Student: A phenylalanine sits on a loop of bacterial small ribosomal subunit protein bS16, with arginine and lysine nearby. That is the site, and this is the target: MATVIRLTRVGRKKKPFYRIVVTDSRKRRDGGWIESIGYYNPLNPDFKNINKERLDYWIGVGAKMSDRVKEITK

The starting binder is: HELEKRRRALRESAYDAFEELQDAYEKAEKKGLYEKFKRSMYRIFVLIYMMFEEIDHKGNFDEAEKILKEIRKDLKKLIKEIKNS

Predicted structure:
Amino acid sequence: MATVIRLTRVGRKKKPFYRIVVTDSRKRRDGGWIESIGYYNPLNPDFKNINKERLDYWIGVGAKMSDRVKEITK
Amino acid sequence: HELEKRRRALRESAYDAFEELQDAYEKAEKKGLYEKFKRSMYRIFVLIYMMFEEIDHKGNFDEAEKILKEIRKDLKKLIKEIKNS
Repeated sequence: MATVIRLTRVGRKKKPFYRIVVTDSRKRRDGGWIESIGYYNPLNPDFKNINKERLDYWIGVGAKMSDRVKEITK
Repeated sequence: HELEKRRRALRESAYDAFEELQDAYEKAEKKGLYEKFKRSMYRIFVLIYMMFEEIDHKGNFDEAEKILKEIRKDLKKLIKEIKNS
């Protein structure tokens, strides 16, 4: 079982923003996630946040971050 | 069906608010005022995010409407302040 931390789009395609979510990599992308731990607005990169406590927990139990999430959390 | 219509209407309102915020950001940038209004814009963005969480995750449409009223009040103030600066 592989748990991943990835972005899901919330806004419209031309003006998107994203949730940062923990999900099972084997689940469908139909809105099912285990936990929402943050947000990211690519049009205004200062407008991001991730719950560090929840991030550290999920990393500690073996979750893997997508490349986009790794870049955001630097 | 009526809950679905309410959900869609609230989602459209949240999208519209987000687009208004992005327009305000662009106007502040053009005037060189981004740093002055950055915190206000960020607060409004967080409210919009919370509104989507109420709509999409919690299904609490009454709370989403309360947040929307706050968003609209704060956006109106922000837009006016950017215009007057």

How do they meet?

Tutor: Through two binder helices. The first sets acidic side chains against the target's Arg12 and Lys15, and the second lays aromatic rings against the target's Phe17, Tyr39 and Phe47. All structures and binding outcomes here are predictions, with no measured affinities behind them.

Student: Round one changes the binder's phenylalanine 18 to valine, tyrosine 25 to tryptophan and phenylalanine 45 to valine. What happens?

Tutor: Predicted affinity falls sharply, and no reliable complex emerges. Both phenylalanines lay against the target's Phe17 and Asn41, and Tyr25 against its Asn44. Small valines may leave that surface uncovered, though no change is tested alone. The start remains the running best.

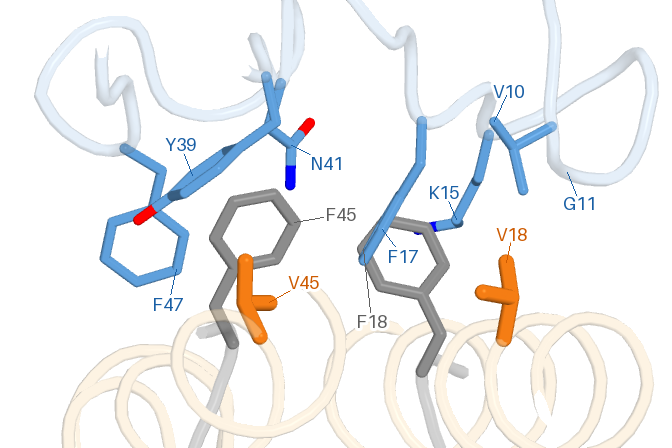
Phenylalanines 18 and 45 to valine near the target's Phe17 and Asn41, with old side chains gray, new ones orange and target residues blue. Each close-up shows one of several predicted models, with close polar atoms joined by dashes; the text goes by what most predictions agree on, which may be fewer bonds.

Student: What about tyrosine 15 to valine, phenylalanine 45 to tryptophan and tyrosine 49 to leucine in round two?

Tutor: The modelled interaction gets stronger, so all three carry forward. Trp45 keeps the old ring's packing and adds a hydrogen bond to the target's Asn49, plausibly through its ring NH. The binder's Leu49 gives up the target's Phe17 and Ser36 but rests on Tyr39 and Asn49. Val15 still touches the target's Arg12, although a backbone hydrogen bond to Val10 goes. The credit belongs to the set.

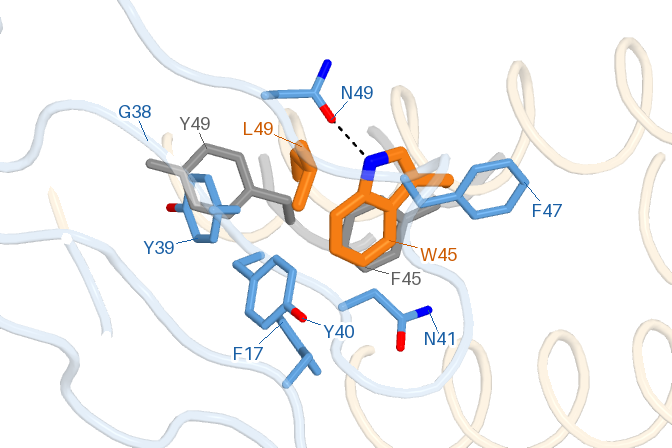
Phenylalanine 45 to tryptophan and tyrosine 49 to leucine, with the target's Phe17, Tyr39, Phe47 and Asn49.

Student: Round three takes glutamate 12 to leucine, glutamate 19 to aspartate and methionine 41 to isoleucine.

Tutor: That combination is expected to hurt, and is dropped. Asp19 retains the salt bridge to the target's Arg12, and Ile41 still meets its Phe47. Elsewhere, the binder's Glu53 loses a hydrogen bond to the target's Tyr39 and some packing slips, but the cause is unclear.

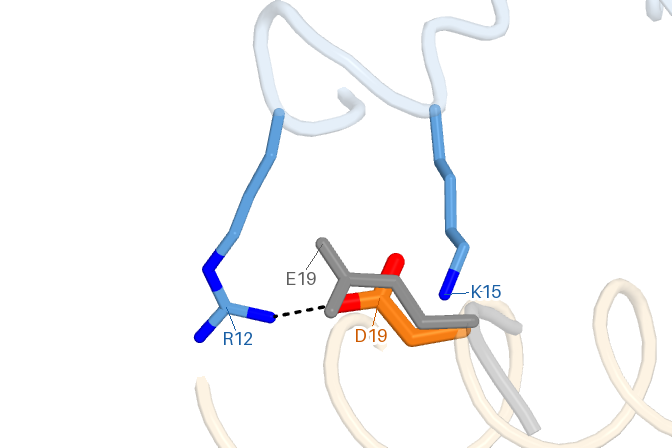
Glutamate 19 to aspartate beside the target's Arg12 and Lys15.

Student: And round four, with glutamate 12 to tyrosine, tyrosine 42 to phenylalanine and phenylalanine 52 to tyrosine?

Tutor: Predicted affinity falls, so the running best stands. Without its hydroxyl, binder position 42 cannot hydrogen-bond to the target's Asn49, and Trp45 loses its bond there too. Tyr52 brings a polar group toward the target's greasy Val10 and Phe17. Either could be costly, while Tyr12 hardly reaches the target.

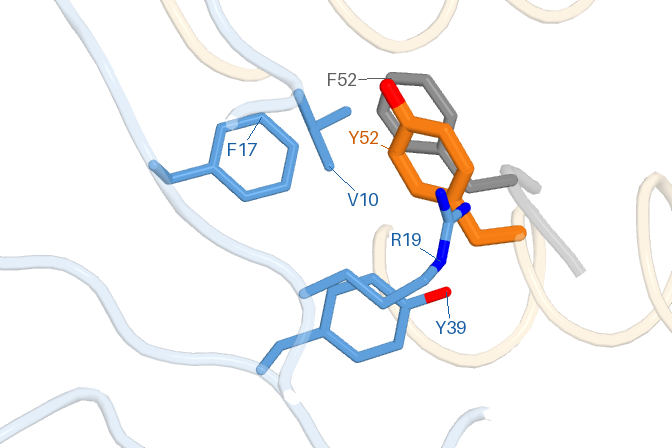
Phenylalanine 52 to tyrosine among the target's Val10, Phe17 and Tyr39.

Student: Round five is phenylalanine 18 to histidine alone.

Tutor: The modelled interaction is about as strong as before, and Phe18 stays. Histidine still leans on the target's Phe17, exchanging the other packing for a hydrogen bond to the Lys15 backbone. The polar contact may offset the lost surface.

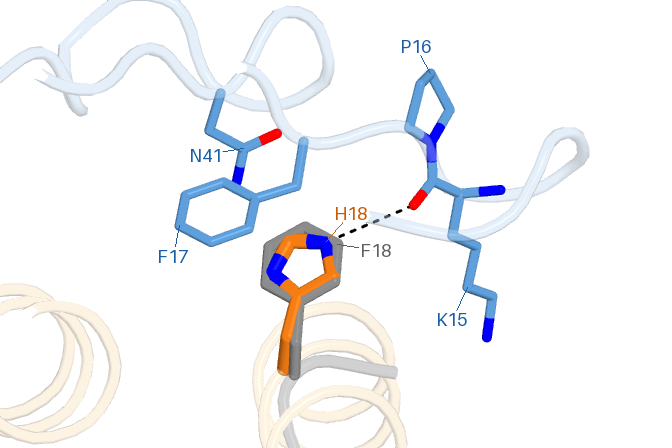
Phenylalanine 18 to histidine by the target's Lys15, Pro16, Phe17 and Asn41.

Student: How does round six go, with glutamate 19 to aspartate, glutamate 26 to phenylalanine and phenylalanine 52 to leucine?

Tutor: Predicted affinity rises, giving a new running best. Leu52 keeps the target's Val10 and Phe17 and also reaches Tyr39, so a branched, nonpolar side chain may fit well here. Phe26 only grazes the target's Leu43, and Asp19 preserves the Arg12 salt bridge. That aspartate also appeared in a losing set, a reminder that grouped changes hide individual effects.

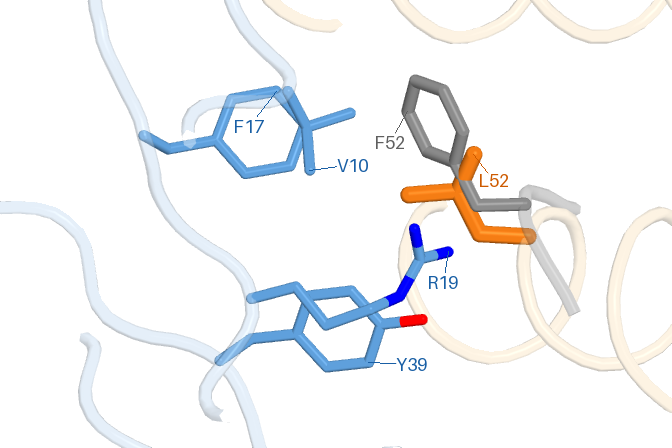
Phenylalanine 52 to leucine with the target's Val10, Phe17 and Tyr39.

Student: Round seven tries phenylalanine 18 to histidine on this new background.

Tutor: Predicted affinity is essentially unchanged, and the change is not kept. Histidine holds on to the target's Phe17, this time hydrogen-bonding to Asn41, while the binder's Trp45 shifts from Phe17 toward Lys48. Position 18 seems to tolerate a smaller, more polar ring.

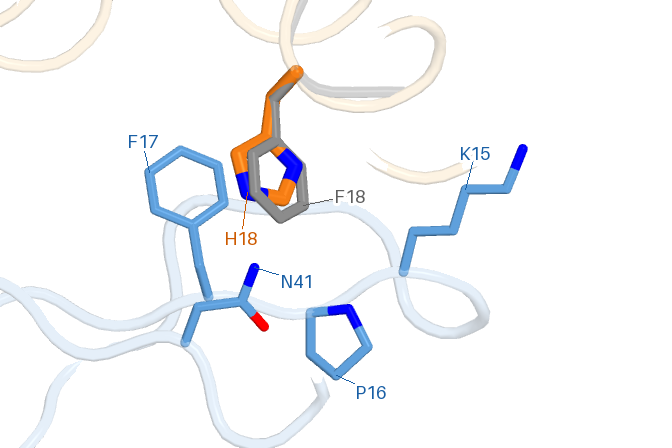
Phenylalanine 18 to histidine next to the target's Phe17 and Asn41.

Student: What follows from phenylalanine 18 to methionine, leucine 49 to tyrosine and aspartate 56 to glutamate in round eight?

Tutor: The modelled interaction gets much weaker, and the set is discarded. Met18 touches the target's Phe17 and Tyr39 but leaves Lys15, Pro16 and Asn41. Tyr49 has the same partners as leucine. Glu56 loses the salt bridge to the target's Arg19 despite keeping the charge, suggesting that side-chain length matters there.

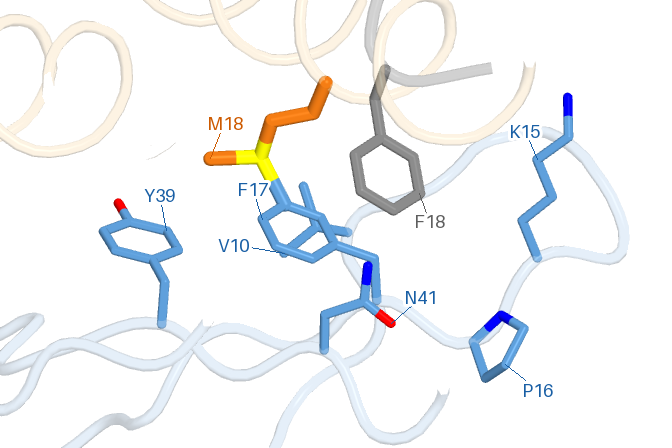
Phenylalanine 18 to methionine near the target's Lys15, Phe17, Tyr39 and Asn41.

Student: Round nine brings aspartate 16 to asparagine, phenylalanine 18 to tyrosine and phenylalanine 26 to isoleucine.

Tutor: Together they are expected to hurt, so none is kept. Tyr18 adds hydrogen bonds to the target's Asn41 and Pro16 backbone, but neutral Asn16 reduces the salt bridge with Arg12 to a hydrogen bond. Ile26 has no lasting contact. The lost charge may outweigh the new bonds.

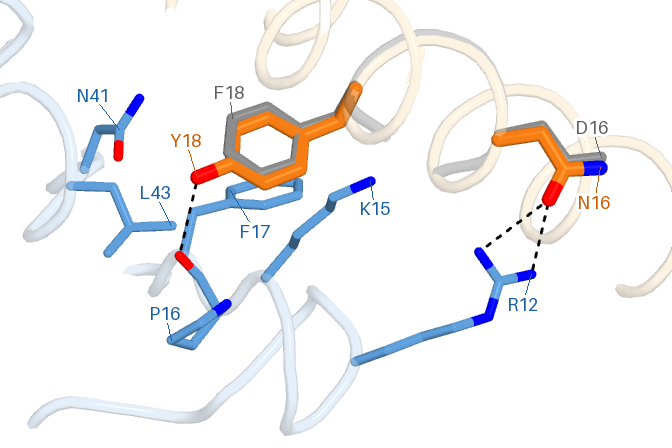
Phenylalanine 18 to tyrosine and aspartate 16 to asparagine, with the target's Arg12, Pro16 and Asn41.

Student: In round ten, it is glutamate 12 to leucine, aspartate 16 to asparagine and leucine 52 to phenylalanine.

Tutor: Predicted affinity drops, leaving the running best in place. Phe52 touches the same target residues as leucine, and Leu12 remains marginal. Asn16 again gives up the salt bridge to the target's Arg12, and two acids are gone from beside this positive loop, a plausible cost.

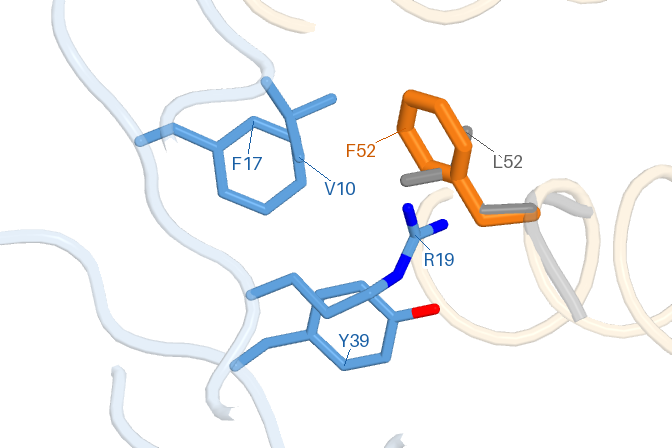
Leucine 52 to phenylalanine against the target's Val10, Phe17 and Tyr39.

Student: Does alanine 17 to serine matter in round eleven?

Tutor: The modelled interaction holds about level, and alanine stays. Neither side chain at this first-helix position makes lasting contact with the target, so the hydroxyl presumably has little to offer.

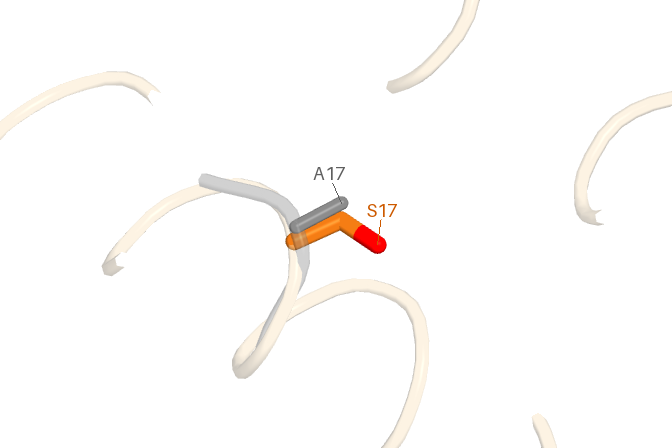
Alanine 17 to serine, with no target residue close enough to draw.

Student: Round twelve combines tyrosine 25 to asparagine, tryptophan 45 to glutamine and glutamate 53 to glutamine.

Tutor: Predicted affinity plunges, with no dependable binding arrangement, and the set is dropped. Trp45 spanned the target's Phe17, Tyr39, Asn41 and Phe47, which glutamine probably cannot cover. Tyr25's packing on the target's Asn44 and Glu53's bond to its Tyr39 are also at stake.

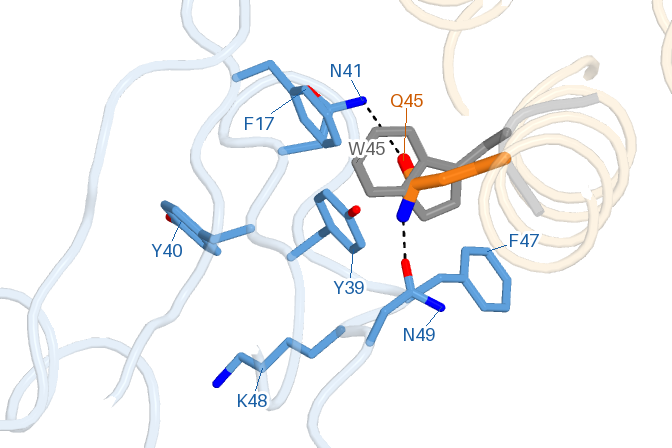
Tryptophan 45 to glutamine amid the target's Phe17, Tyr39, Phe47 and Asn49.

Student: What of round thirteen, glutamate 12 to methionine, aspartate 23 to asparagine and leucine 52 to tyrosine?

Tutor: These are expected to hurt badly, and are left behind. Asn23 keeps only a hydrogen bond where a salt bridge held the target's Lys15, and Met12 drifts out of contact. Tyr52 loses the target's Tyr39. Reduced charge pairing and a poorer fit may both contribute.

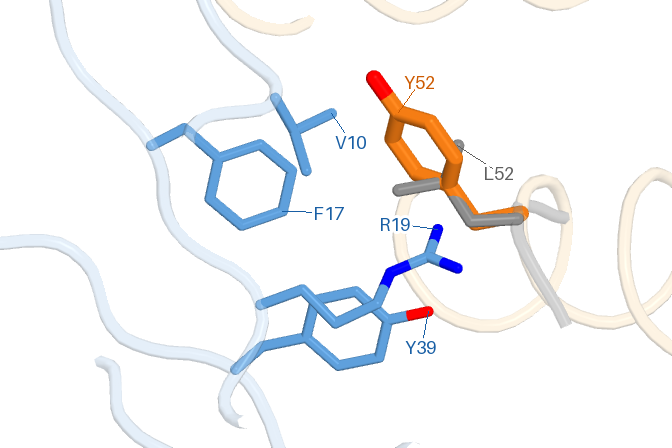
Leucine 52 to tyrosine near the target's Val10, Phe17 and Tyr39.

Student: Round fourteen has glutamate 12 to proline, leucine 21 to valine and lysine 38 to glycine.

Tutor: The modelled interaction gets far weaker, and its geometry becomes uncertain, so nothing carries forward. Glycine removes Lys38's salt bridge to the target's Asp46. The other two positions only brushed the target, but proline and glycine tend to destabilize helices, so the binder's fold may suffer too.

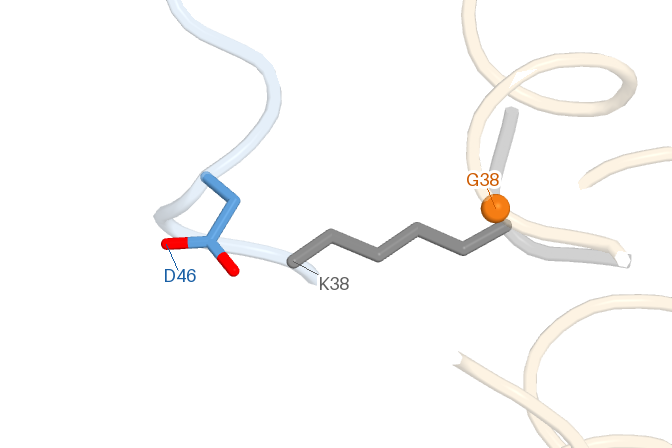
Lysine 38 to glycine opposite the target's Asp46.

Student: And histidine 57 to valine in round fifteen?

Tutor: It is expected to help, and joins the running best. Histidine had no stable contact, whereas valine lightly touches the target's Arg19 and Trp33. The binder's Glu53 gains a salt bridge to Arg19 and packing against the target's Tyr39. This change stands alone, so it earns the credit, perhaps by letting that neighbor settle better.

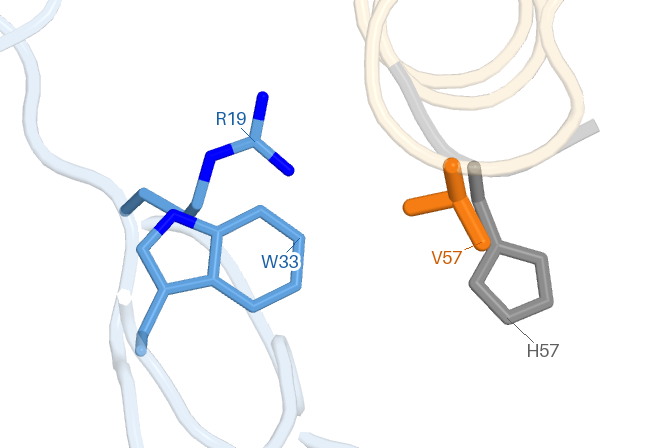
Histidine 57 to valine near the target's Arg19 and Trp33.

Student: Round sixteen makes glutamine 22 to glutamate, valine 46 to glutamine and leucine 52 to aspartate.

Tutor: Predicted affinity falls steeply, no trustworthy complex forms, and the set is rejected. Aspartate puts a charge where leucine met the target's Val10, Phe17 and Tyr39, likely an expensive place to shed water. Gln22's hydrogen bond to the target's Asn41 may also suffer, while Val46 had only skimmed its Asn49.

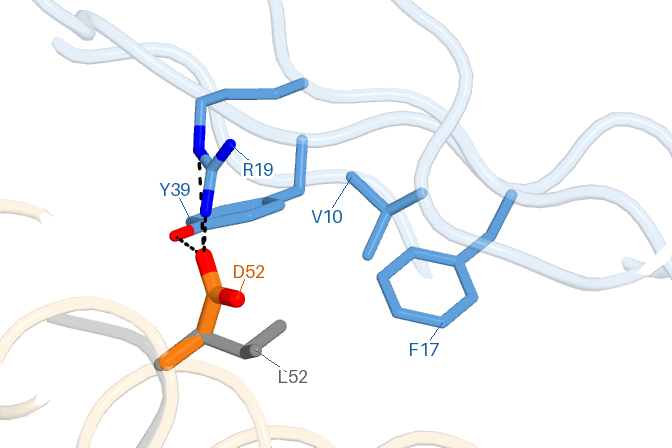
Leucine 52 to aspartate facing the target's Val10, Phe17 and Tyr39.

Student: How about phenylalanine 18 to tyrosine, aspartate 19 to glutamate and leucine 52 to alanine in round seventeen?

Tutor: The modelled interaction weakens greatly, so the running best holds. Tyr18 again adds hydrogen bonds, and Glu19 still pairs with the target's Arg12. However, Ala52 cannot reach the target's Val10 or Phe17, and Glu53 loses its bridge to Arg19. The gap left by alanine is a likely contributor.

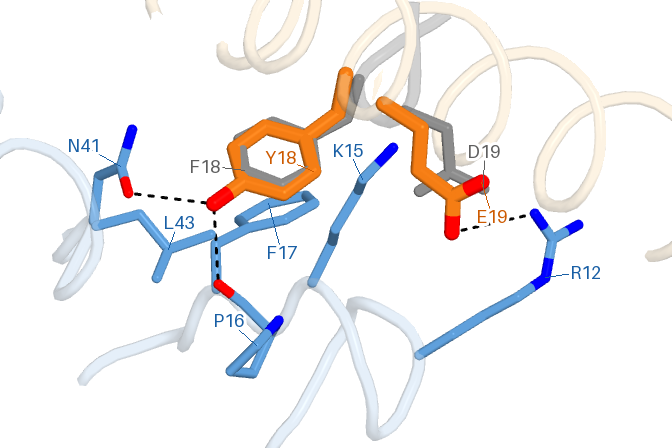
Phenylalanine 18 to tyrosine and aspartate 19 to glutamate, with the target's Arg12, Lys15, Pro16 and Asn41.

Student: Round eighteen is leucine 21 to phenylalanine.

Tutor: Predicted affinity goes down, and leucine stays. The ring makes fuller contact with the target's Phe47, but the binder's Met41 loses its own contact there. Lys38 also stops packing against the target's Asp46, and Glu53 loses a hydrogen bond to its Ser36. The added bulk seems to displace useful neighbors.

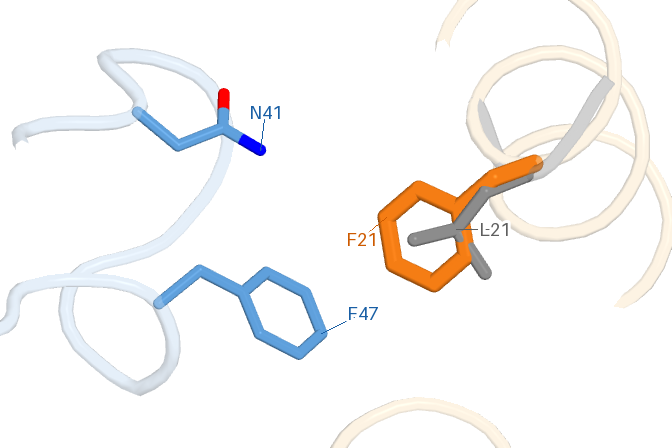
Leucine 21 to phenylalanine beside the target's Phe47 and Asn41.

Student: Which design comes out best overall?

Tutor: The one from round fifteen, whose predicted affinity is far above the start's. It carries Val15, Asp19, Phe26, Trp45, Leu49, Leu52 and Val57: HELEKRRRALRESAVDAFDELQDAYFKAEKKGLYEKFKRSMYRIWVLILMMLEEIDVKGNFDEAEKILKEIRKDLKKLIKEIKNS

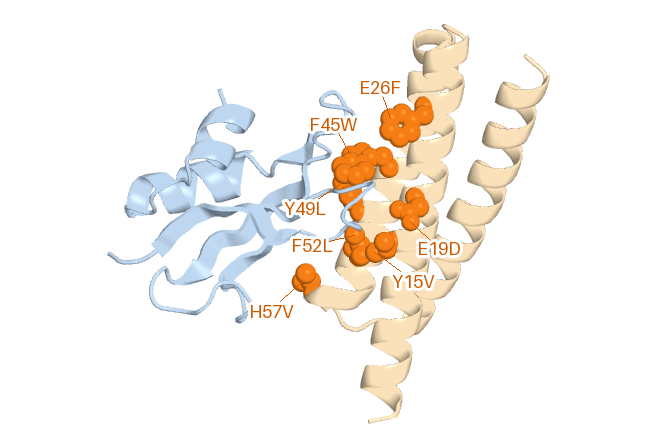
The final complex, target pale blue and binder pale orange, with side chains that differ from the start as orange spheres.

Student: So what does this target want from a binder?

Tutor: The predictions favor a nonpolar center edged with matching charges, though most of the evidence comes from grouped changes. On the binder, that means tryptophan at 45 across the target's aromatic patch, leucines at 49 and 52, and phenylalanine or histidine at 18 against the target's Phe17. Tyr42 supplies a hydrogen bond to the target's Asn49, and valine is preferred to histidine at 57.

Around that center, they favor binder acids at 16, 19 and 23 for the target's Arg12 and Lys15, Glu53 and Asp56 for its Arg19, and Lys38 for its Asp46. They argue against neutralizing those charges, shrinking 45, putting a tiny or polar side chain at 52, crowding 21 with a ring, or placing proline or glycine in the helices.